A tryptophan sits in a loop of our target, a bacterial DUF4268 domain-containing protein, at a site that also holds strand tryptophans, histidines and charged side chains. The binder is a 70-residue miniprotein. All structures and binding effects described here are computed predictions, not laboratory measurements.

Target sequence: MTTLTRREFFHDVIGALRSRLPAGLADFRIAQAQHLLKIYYAQPRIHYEVWVNGRDRHIEIGLHFEDGPESTEQLLLWLDRHILELKHELGPETELERWTQSWGHLYQHLPYQPLTEALAGEIGRRLARFIVVVEPLLREWRQARTRLSAARR

Starting binder: MSRSHRARDVVATVEVEDPDGNLVEVTITLEWPVALFPDEDDEDYDENLADLEADIVDEAKYYARGELAR

In silico complex, binder last:
Amino acid sequence: MTTLTRREFFHDVIGALRSRLPAGLADFRIAQAQHLLKIYYAQPRIHYEVWVNGRDRHIEIGLHFEDGPESTEQLLLWLDRHILELKHELGPETELERWTQSWGHLYQHLPYQPLTEALAGEIGRRLARFIVVVEPLLREWRQARTRLSAARR
Amino acid sequence: MSRSHRARDVVATVEVEDPDGNLVEVTITLEWPVALFPDEDDEDYDENLADLEADIVDEAKYYARGELAR
Repeated sequence: MTTLTRREFFHDVIGALRSRLPAGLADFRIAQAQHLLKIYYAQPRIHYEVWVNGRDRHIEIGLHFEDGPESTEQLLLWLDRHILELKHELGPETELERWTQSWGHLYQHLPYQPLTEALAGEIGRRLARFIVVVEPLLREWRQARTRLSAARR
Repeated sequence: MSRSHRARDVVATVEVEDPDGNLVEVTITLEWPVALFPDEDDEDYDENLADLEADIVDEAKYYARGELAR
């Protein structure tokens, strides 16, 4: 079993992710693939992340939202309305939390383990499922905000 | 869960362009999660520290540009 560097590991996760996402979601952008994997659709400060956390001995996959405290509060409220659906679709271990005054995340933890090709495949599979469930909710949120802004004009 | 949201202040001074194109030095205080700081016992400590510092600079520039755009 060959252990990959973090950069090699994220390269393999990206490949696994592209192969598993439906065509309408395969066009994600990469904000970073070095010490963290960050990918996004609409804008980079609201992104999906893979974080290999050696200190706390877990690997996190999730949605991280960092587009300022008002945006974060609005998205926390939006996702909280759907938390039962999110736990049903992704598993009960899925959590939604405020990280800082400006940051929040919706995430899952896996036990820390060696960065192998097999793990990259598993992470890519889990991240693909996460995106398939979560991205439609983000699209609804963005559309709802646009309609509200237009109505106020 | 709730412990993962612990953060500490990080002070960063960055150089950014204002709306007129002038370089301006701005000092930004950021809230940074404790869990993102590398342990000096980590095998990859130096690389992780360099990556952390780059992320902090990028975040500080984001807020600095926001300050100058007001």

## Met1Ile, Asp51Thr, Glu59Phe

Problem: The starting binder cannot be placed reliably on the target. What happens with Met1Ile at its N-terminus and Asp51Thr and Glu59Phe in its helix?

Solution: The mutant ranks lower and is dropped. Its placement is also uncertain, so contacts cannot explain why.

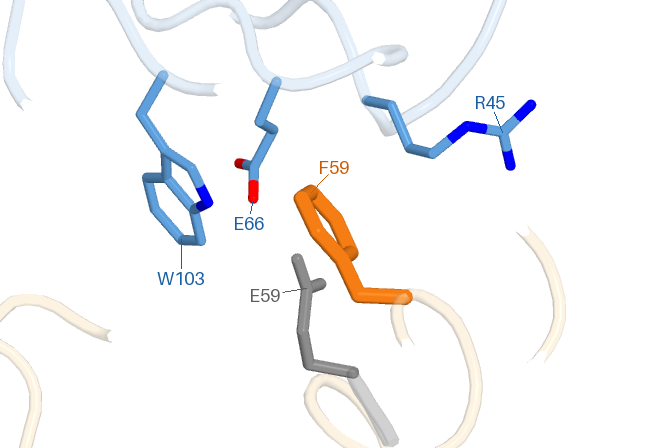
Binder Glu59Phe, with the old side chain gray, the new one orange, and target Arg45, Glu66 and Trp103 blue. Here and below, any dashes link polar atoms that lie close in one sampled model; the text follows the consensus of the predictions, so the two can differ.

## Glu31Lys, Pro38Leu, Asp39Glu

Problem: What about reversing a strand charge with Glu31Lys, alongside the loop substitutions Pro38Leu and Asp39Glu?

Solution: This is computed to be unfavorable. Again no dependable interface emerges, and the starting design stays.

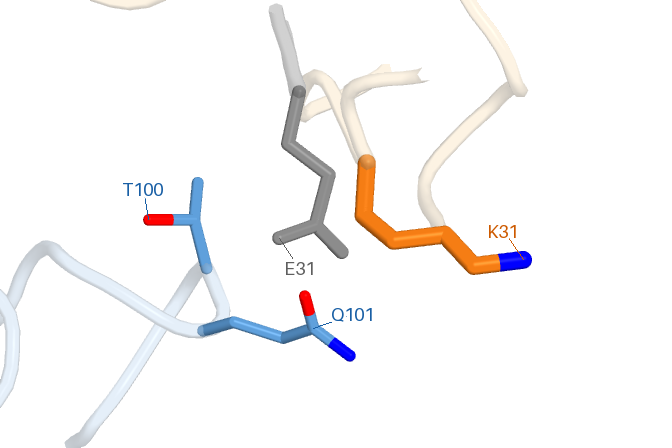
Binder Glu31Lys with target Thr100 and Gln101.

## Leu36Arg

Problem: What does Leu36Arg alone do in that binder loop?

Solution: It ranks higher and becomes the best design so far. The binder now has a credible modelled position, with its Arg36 lying against target Leu36, Trp51 and Trp99, forming a salt bridge to target Glu49 and hydrogen bonding to target His64. Arginine probably suits this spot because its flat, positive tip can rest against aromatic rings while pairing with an acid.

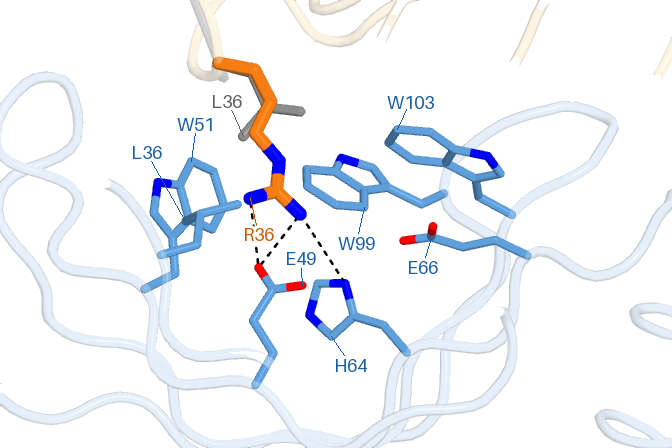
Binder Leu36Arg among target Leu36, Glu49, Trp51, His64 and Trp99.

## Arg36Val

Problem: How does Arg36Val, a small hydrophobic replacement, compare?

Solution: It ranks far lower, so Arg36 stays. The binder's placement becomes uncertain again. Valine, like the original leucine, is shorter and uncharged, suggesting that hydrophobicity alone is insufficient here.

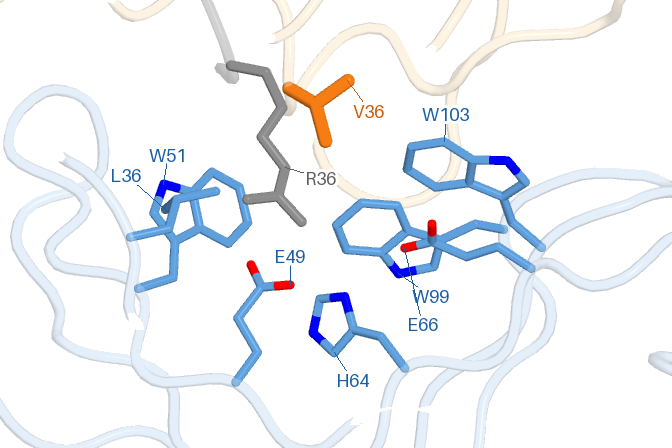
Binder Arg36Val with target Glu49, Trp51 and Trp99.

## Ser4Glu, Glu31Asp, Asn48Ser

Problem: What follows from Ser4Glu in the binder's N-terminal loop, Glu31Asp in its second strand and Asn48Ser in its helix?

Solution: The set is computed to be favorable and is kept. Serine had no stable partner, whereas Glu4 hydrogen bonds to target His58 and, through its backbone, Trp99, despite approaching the negative target Asp56. Asp31 keeps its bond to the target Gln101 backbone and now also packs against that residue. Ser48 turns a glancing contact with target His35 into a hydrogen bond. Any of these could contribute.

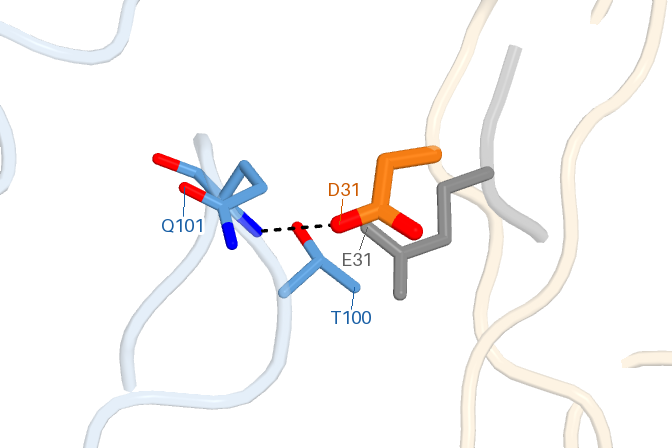
Binder Glu31Asp beside target Thr100 and Gln101.

## Arg3Met, Glu59Asn

Problem: What if Arg3Met in the N-terminal loop and Glu59Asn in the helix each remove a charge?

Solution: The mutant ranks higher, and both carry forward. Arg3 paired with target Asp56 but lay against the positive target Arg55; Met3 instead rests on target Arg98. Asn59 gives up a salt bridge to target Arg45 and a hydrogen bond to target Trp103. Reduced repulsion, or a new salt bridge from binder Arg6 to target Glu97, may outweigh those losses.

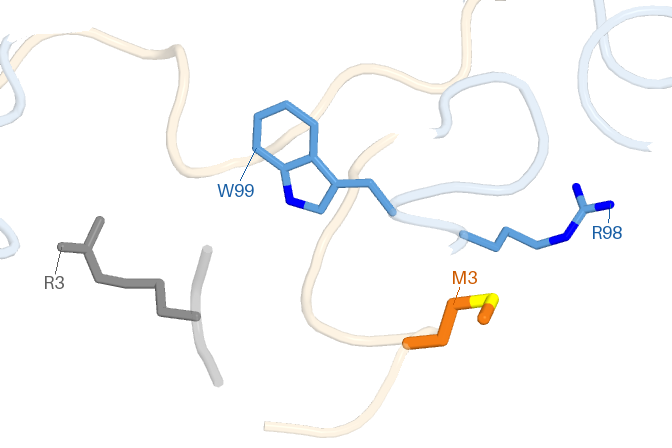
Binder Arg3Met near target Arg98 and Trp99, with the old binder overlaid on the new pose.

## Phe37Gly, Asp39Thr, Asp55Glu

Problem: How do the loop substitutions Phe37Gly and Asp39Thr fare with Asp55Glu in the helix?

Solution: They rank far lower and are discarded. Position 37 loses its backbone bond to target Arg55, although Thr39 now leans on that residue. Glu55 preserves a salt bridge to target Lys38 but nears target Glu66. Glycine may loosen the loop carrying binder Arg36, which loses its bond to target His64.

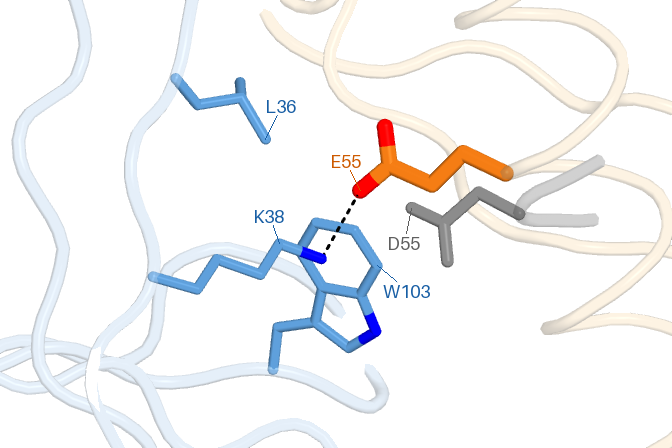
Binder Asp55Glu with target Leu36, Lys38 and Trp103.

## Asp31Glu, Glu47Val, Asn59Leu

Problem: What comes of Asp31Glu in the strand, plus Glu47Val and Asn59Leu in the helix?

Solution: The combination is computed to be strongly unfavorable and is dropped. Glu31 loses aspartate's hydrogen bond to target Thr100, and Val47 no longer reaches target Gln34. Leu59 gains packing against target Arg45, apparently too little to compensate.

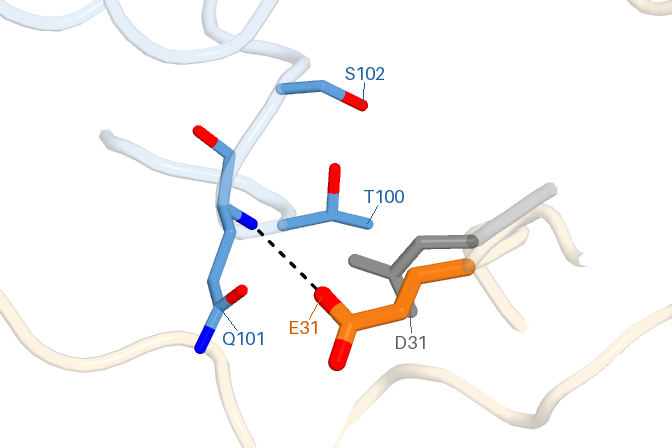
Binder Asp31Glu beside target Thr100, Gln101 and Ser102.

## Phe37His, Glu47Asp, Asp51Tyr

Problem: Where do Phe37His in the loop and Glu47Asp and Asp51Tyr in the helix leave the design?

Solution: It ranks far lower, and none is kept. Previously, Phe37 bonded through its backbone to target Arg55, Glu47 touched target Gln34, and Asp51 sat against target Ala33 while bonding to the Gln34 backbone. Now the binder has no reliable placement. Tyrosine may be too bulky, but its effect is not isolated.

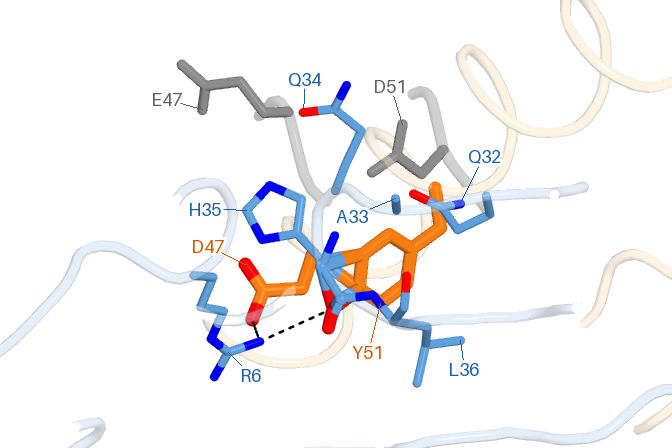
Binder Asp51Tyr and Glu47Asp near target Ala33, Gln34 and His35.

## Asp55Glu, Tyr62His, Tyr63Ala

Problem: How does the helix respond to Asp55Glu, Tyr62His and Tyr63Ala?

Solution: This mutant ranks higher, becoming the best design so far. His62 retains tyrosine's hydrogen bond to target Asp67 and adds one to target Arg45, while Ala63 gives up bonds to the backbone of target Glu66 and Gly68. Glu55 again pairs with target Lys38. Having appeared in both a losing and a winning mutant, it is at least tolerated here.

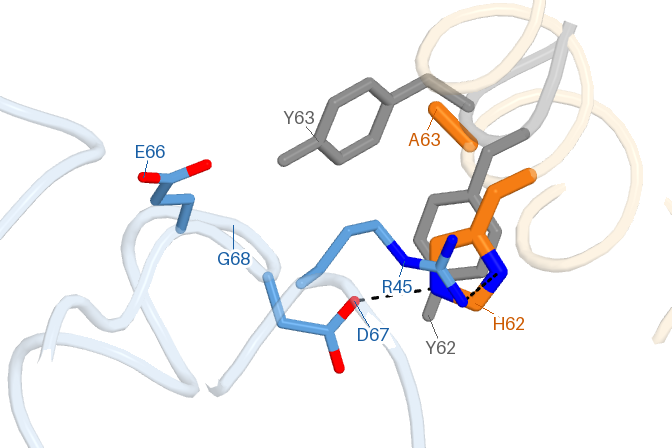
Binder Tyr62His and Tyr63Ala with target Arg45, Glu66, Asp67 and Gly68.

## Met3Leu, Asp42Asn, Asp44Thr

Problem: What do Met3Leu, Asp42Asn and Asp44Thr do in the binder's loops?

Solution: They are computed to be strongly unfavorable and are set aside. Leu3 only grazes target Trp99, where methionine lay against target Arg98 and Thr100. Position 42 remains peripheral. Thr44 loses a salt bridge to target Arg6 and a hydrogen bond to target His35, so the missing acid is a plausible cause.

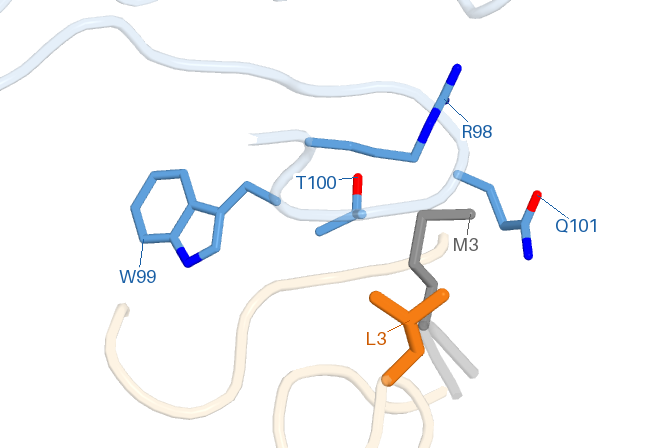
Binder Met3Leu near target Arg98, Trp99 and Thr100.

## Asp31Pro, Val34Ser, Asp51Thr

Problem: What about Asp31Pro in the strand, Val34Ser in the following loop and Asp51Thr in the helix?

Solution: The mutant ranks far lower and is rejected. The binder shifts, with Pro31 losing hydrogen bonds along target Thr100 to Trp103, and Thr51 losing those to target Gln34. Ser34 gains a backbone bond to target Arg55. Proline has neither a backbone NH nor a polar side chain, which may undermine the strand's attachment.

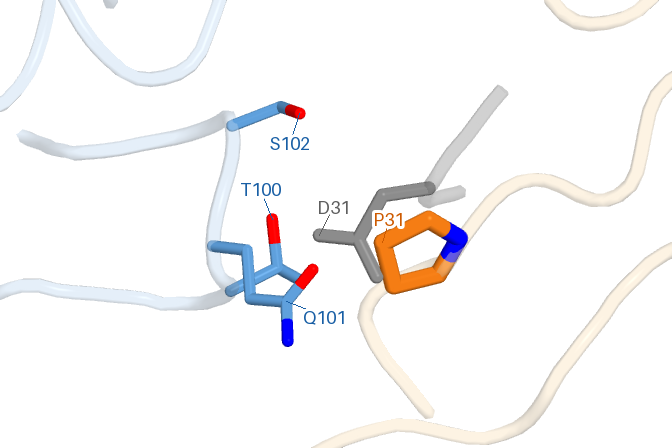
Binder Asp31Pro beside target Thr100, Gln101 and Ser102.

## Pro33Met, Asp42Thr

Problem: How do Pro33Met at the strand's end and Asp42Thr in the loop compare?

Solution: The pair ranks far lower, so neither stays. Met33 still meets target Trp99 and Trp103 but leaves Thr100, while position 42 remains marginal. Proline's compact, rigid ring may help position the adjoining loop.

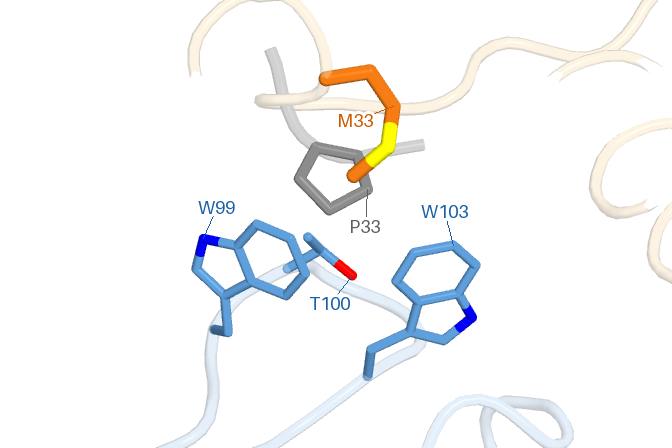
Binder Pro33Met with target Trp99, Thr100 and Trp103.

## Ala7Leu, Gly66Leu

Problem: What happens when Ala7Leu in the first strand and Gly66Leu in the helix add bulk?

Solution: Together they are computed to be favorable, and both are kept. Leu7 rests on target Thr100 as alanine did, and Leu66 newly brushes target Asp67, Gly68 and Pro69. Other contacts come and go without clearly explaining the result. Replacing glycine might stabilize the helix.

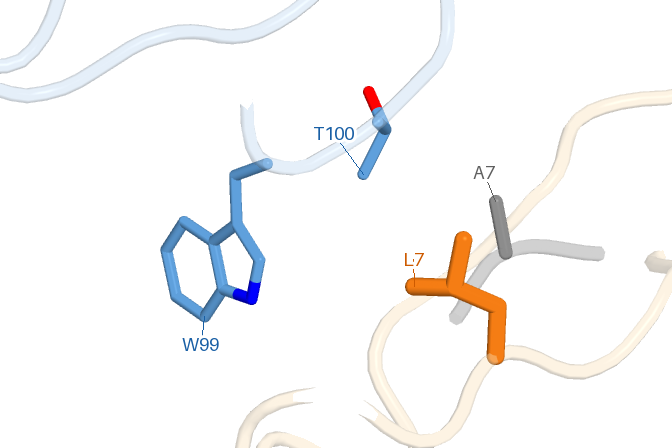
Binder Ala7Leu near target Trp99 and Thr100.

## Arg36Leu, His62Tyr

Problem: What if Arg36Leu and His62Tyr restore the original loop and helix residues?

Solution: The mutant ranks lower and is not adopted. Leu36 in the binder touches target Trp51, Trp99 and Trp103 but cannot form the salt bridge to Glu49. Tyr62 loses the hydrogen bond to target Arg45. The earlier single substitutions at position 36 suggest that losing arginine contributes.

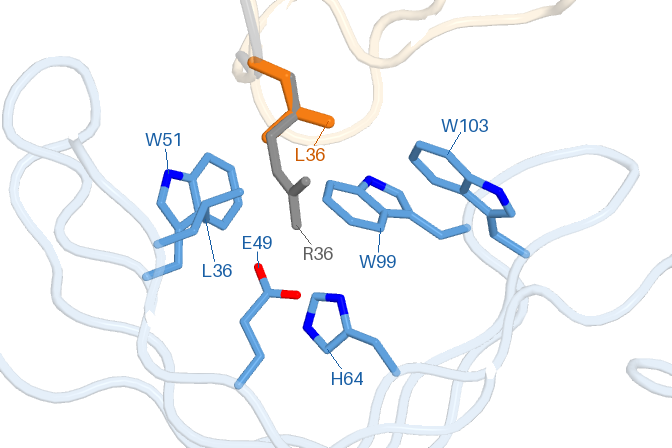
Binder Arg36Leu among target Glu49, Trp51, Trp99 and Trp103.

## Asp39Asn, His62Leu

Problem: What is the effect of Asp39Asn in the loop with His62Leu in the helix?

Solution: The mutant ranks about the same, leaving the best design so far in place. Position 39 still just skims target Arg55. Leu62 sits against target Arg45 and Asp67 without histidine's hydrogen bonds, suggesting that those bonds are dispensable.

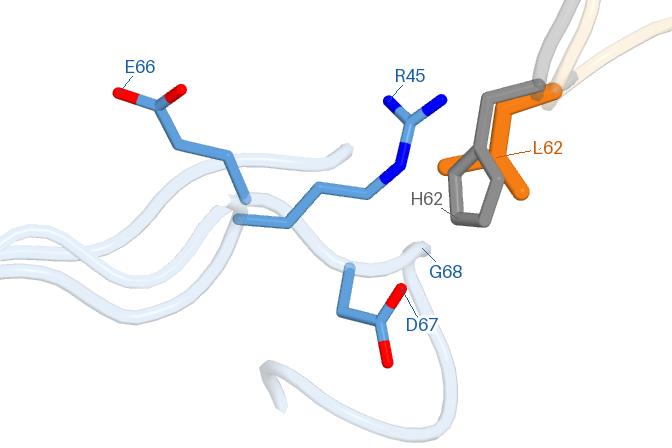
Binder His62Leu with target Arg45 and Asp67.

## What the target wants

The best design overall is the mutant that added Ala7Leu and Gly66Leu. It also carries Arg3Met, Ser4Glu, Glu31Asp, Leu36Arg, Asn48Ser, Asp55Glu, Glu59Asn, Tyr62His and Tyr63Ala. It ranks far higher than the start and has a confidently predicted interface.

Final binder: MSMEHRLRDVVATVEVEDPDGNLVEVTITLDWPVARFPDEDDEDYDESLADLEAEIVDNAKHAARLELAR

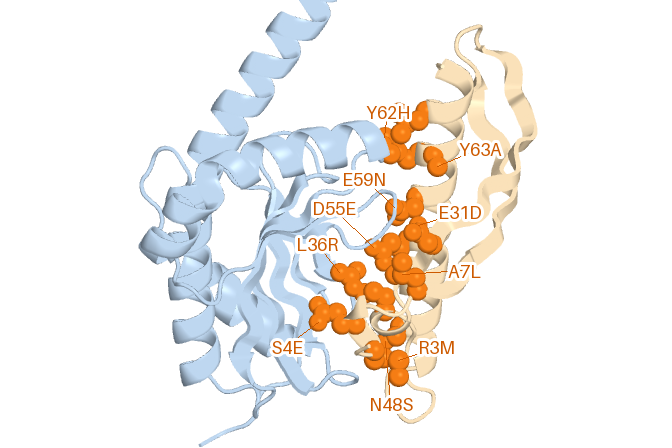
The final complex, with the target pale blue, the binder pale orange and side chains that differ from the start as orange spheres.

The predictions most clearly favor arginine at binder position 36, where it meets target Trp51 and Trp99 and pairs with Glu49. This is the only position tested alone, so the other preferences are more tentative.

Along the target segment from Trp99 to Trp103, the predictions favor a short hydrogen-bonding aspartate at binder position 31 and a compact proline at 33. They also favor binder acids at 44, 55 and 58, facing target Arg6, Lys38 and Arg45 respectively, although 58 was never varied. Binder Asp51 suits the backbone of target Gln34, and position 62 appears to accept either histidine or leucine against target Arg45 and Asp67.

On the binder, the predictions argue against a purely hydrophobic residue at 36. They also suggest caution with proline at 31, glycine or histidine at 37, and replacing Pro33, Asp44, Glu47 or Asp51, all changes seen only in lower-ranking combinations.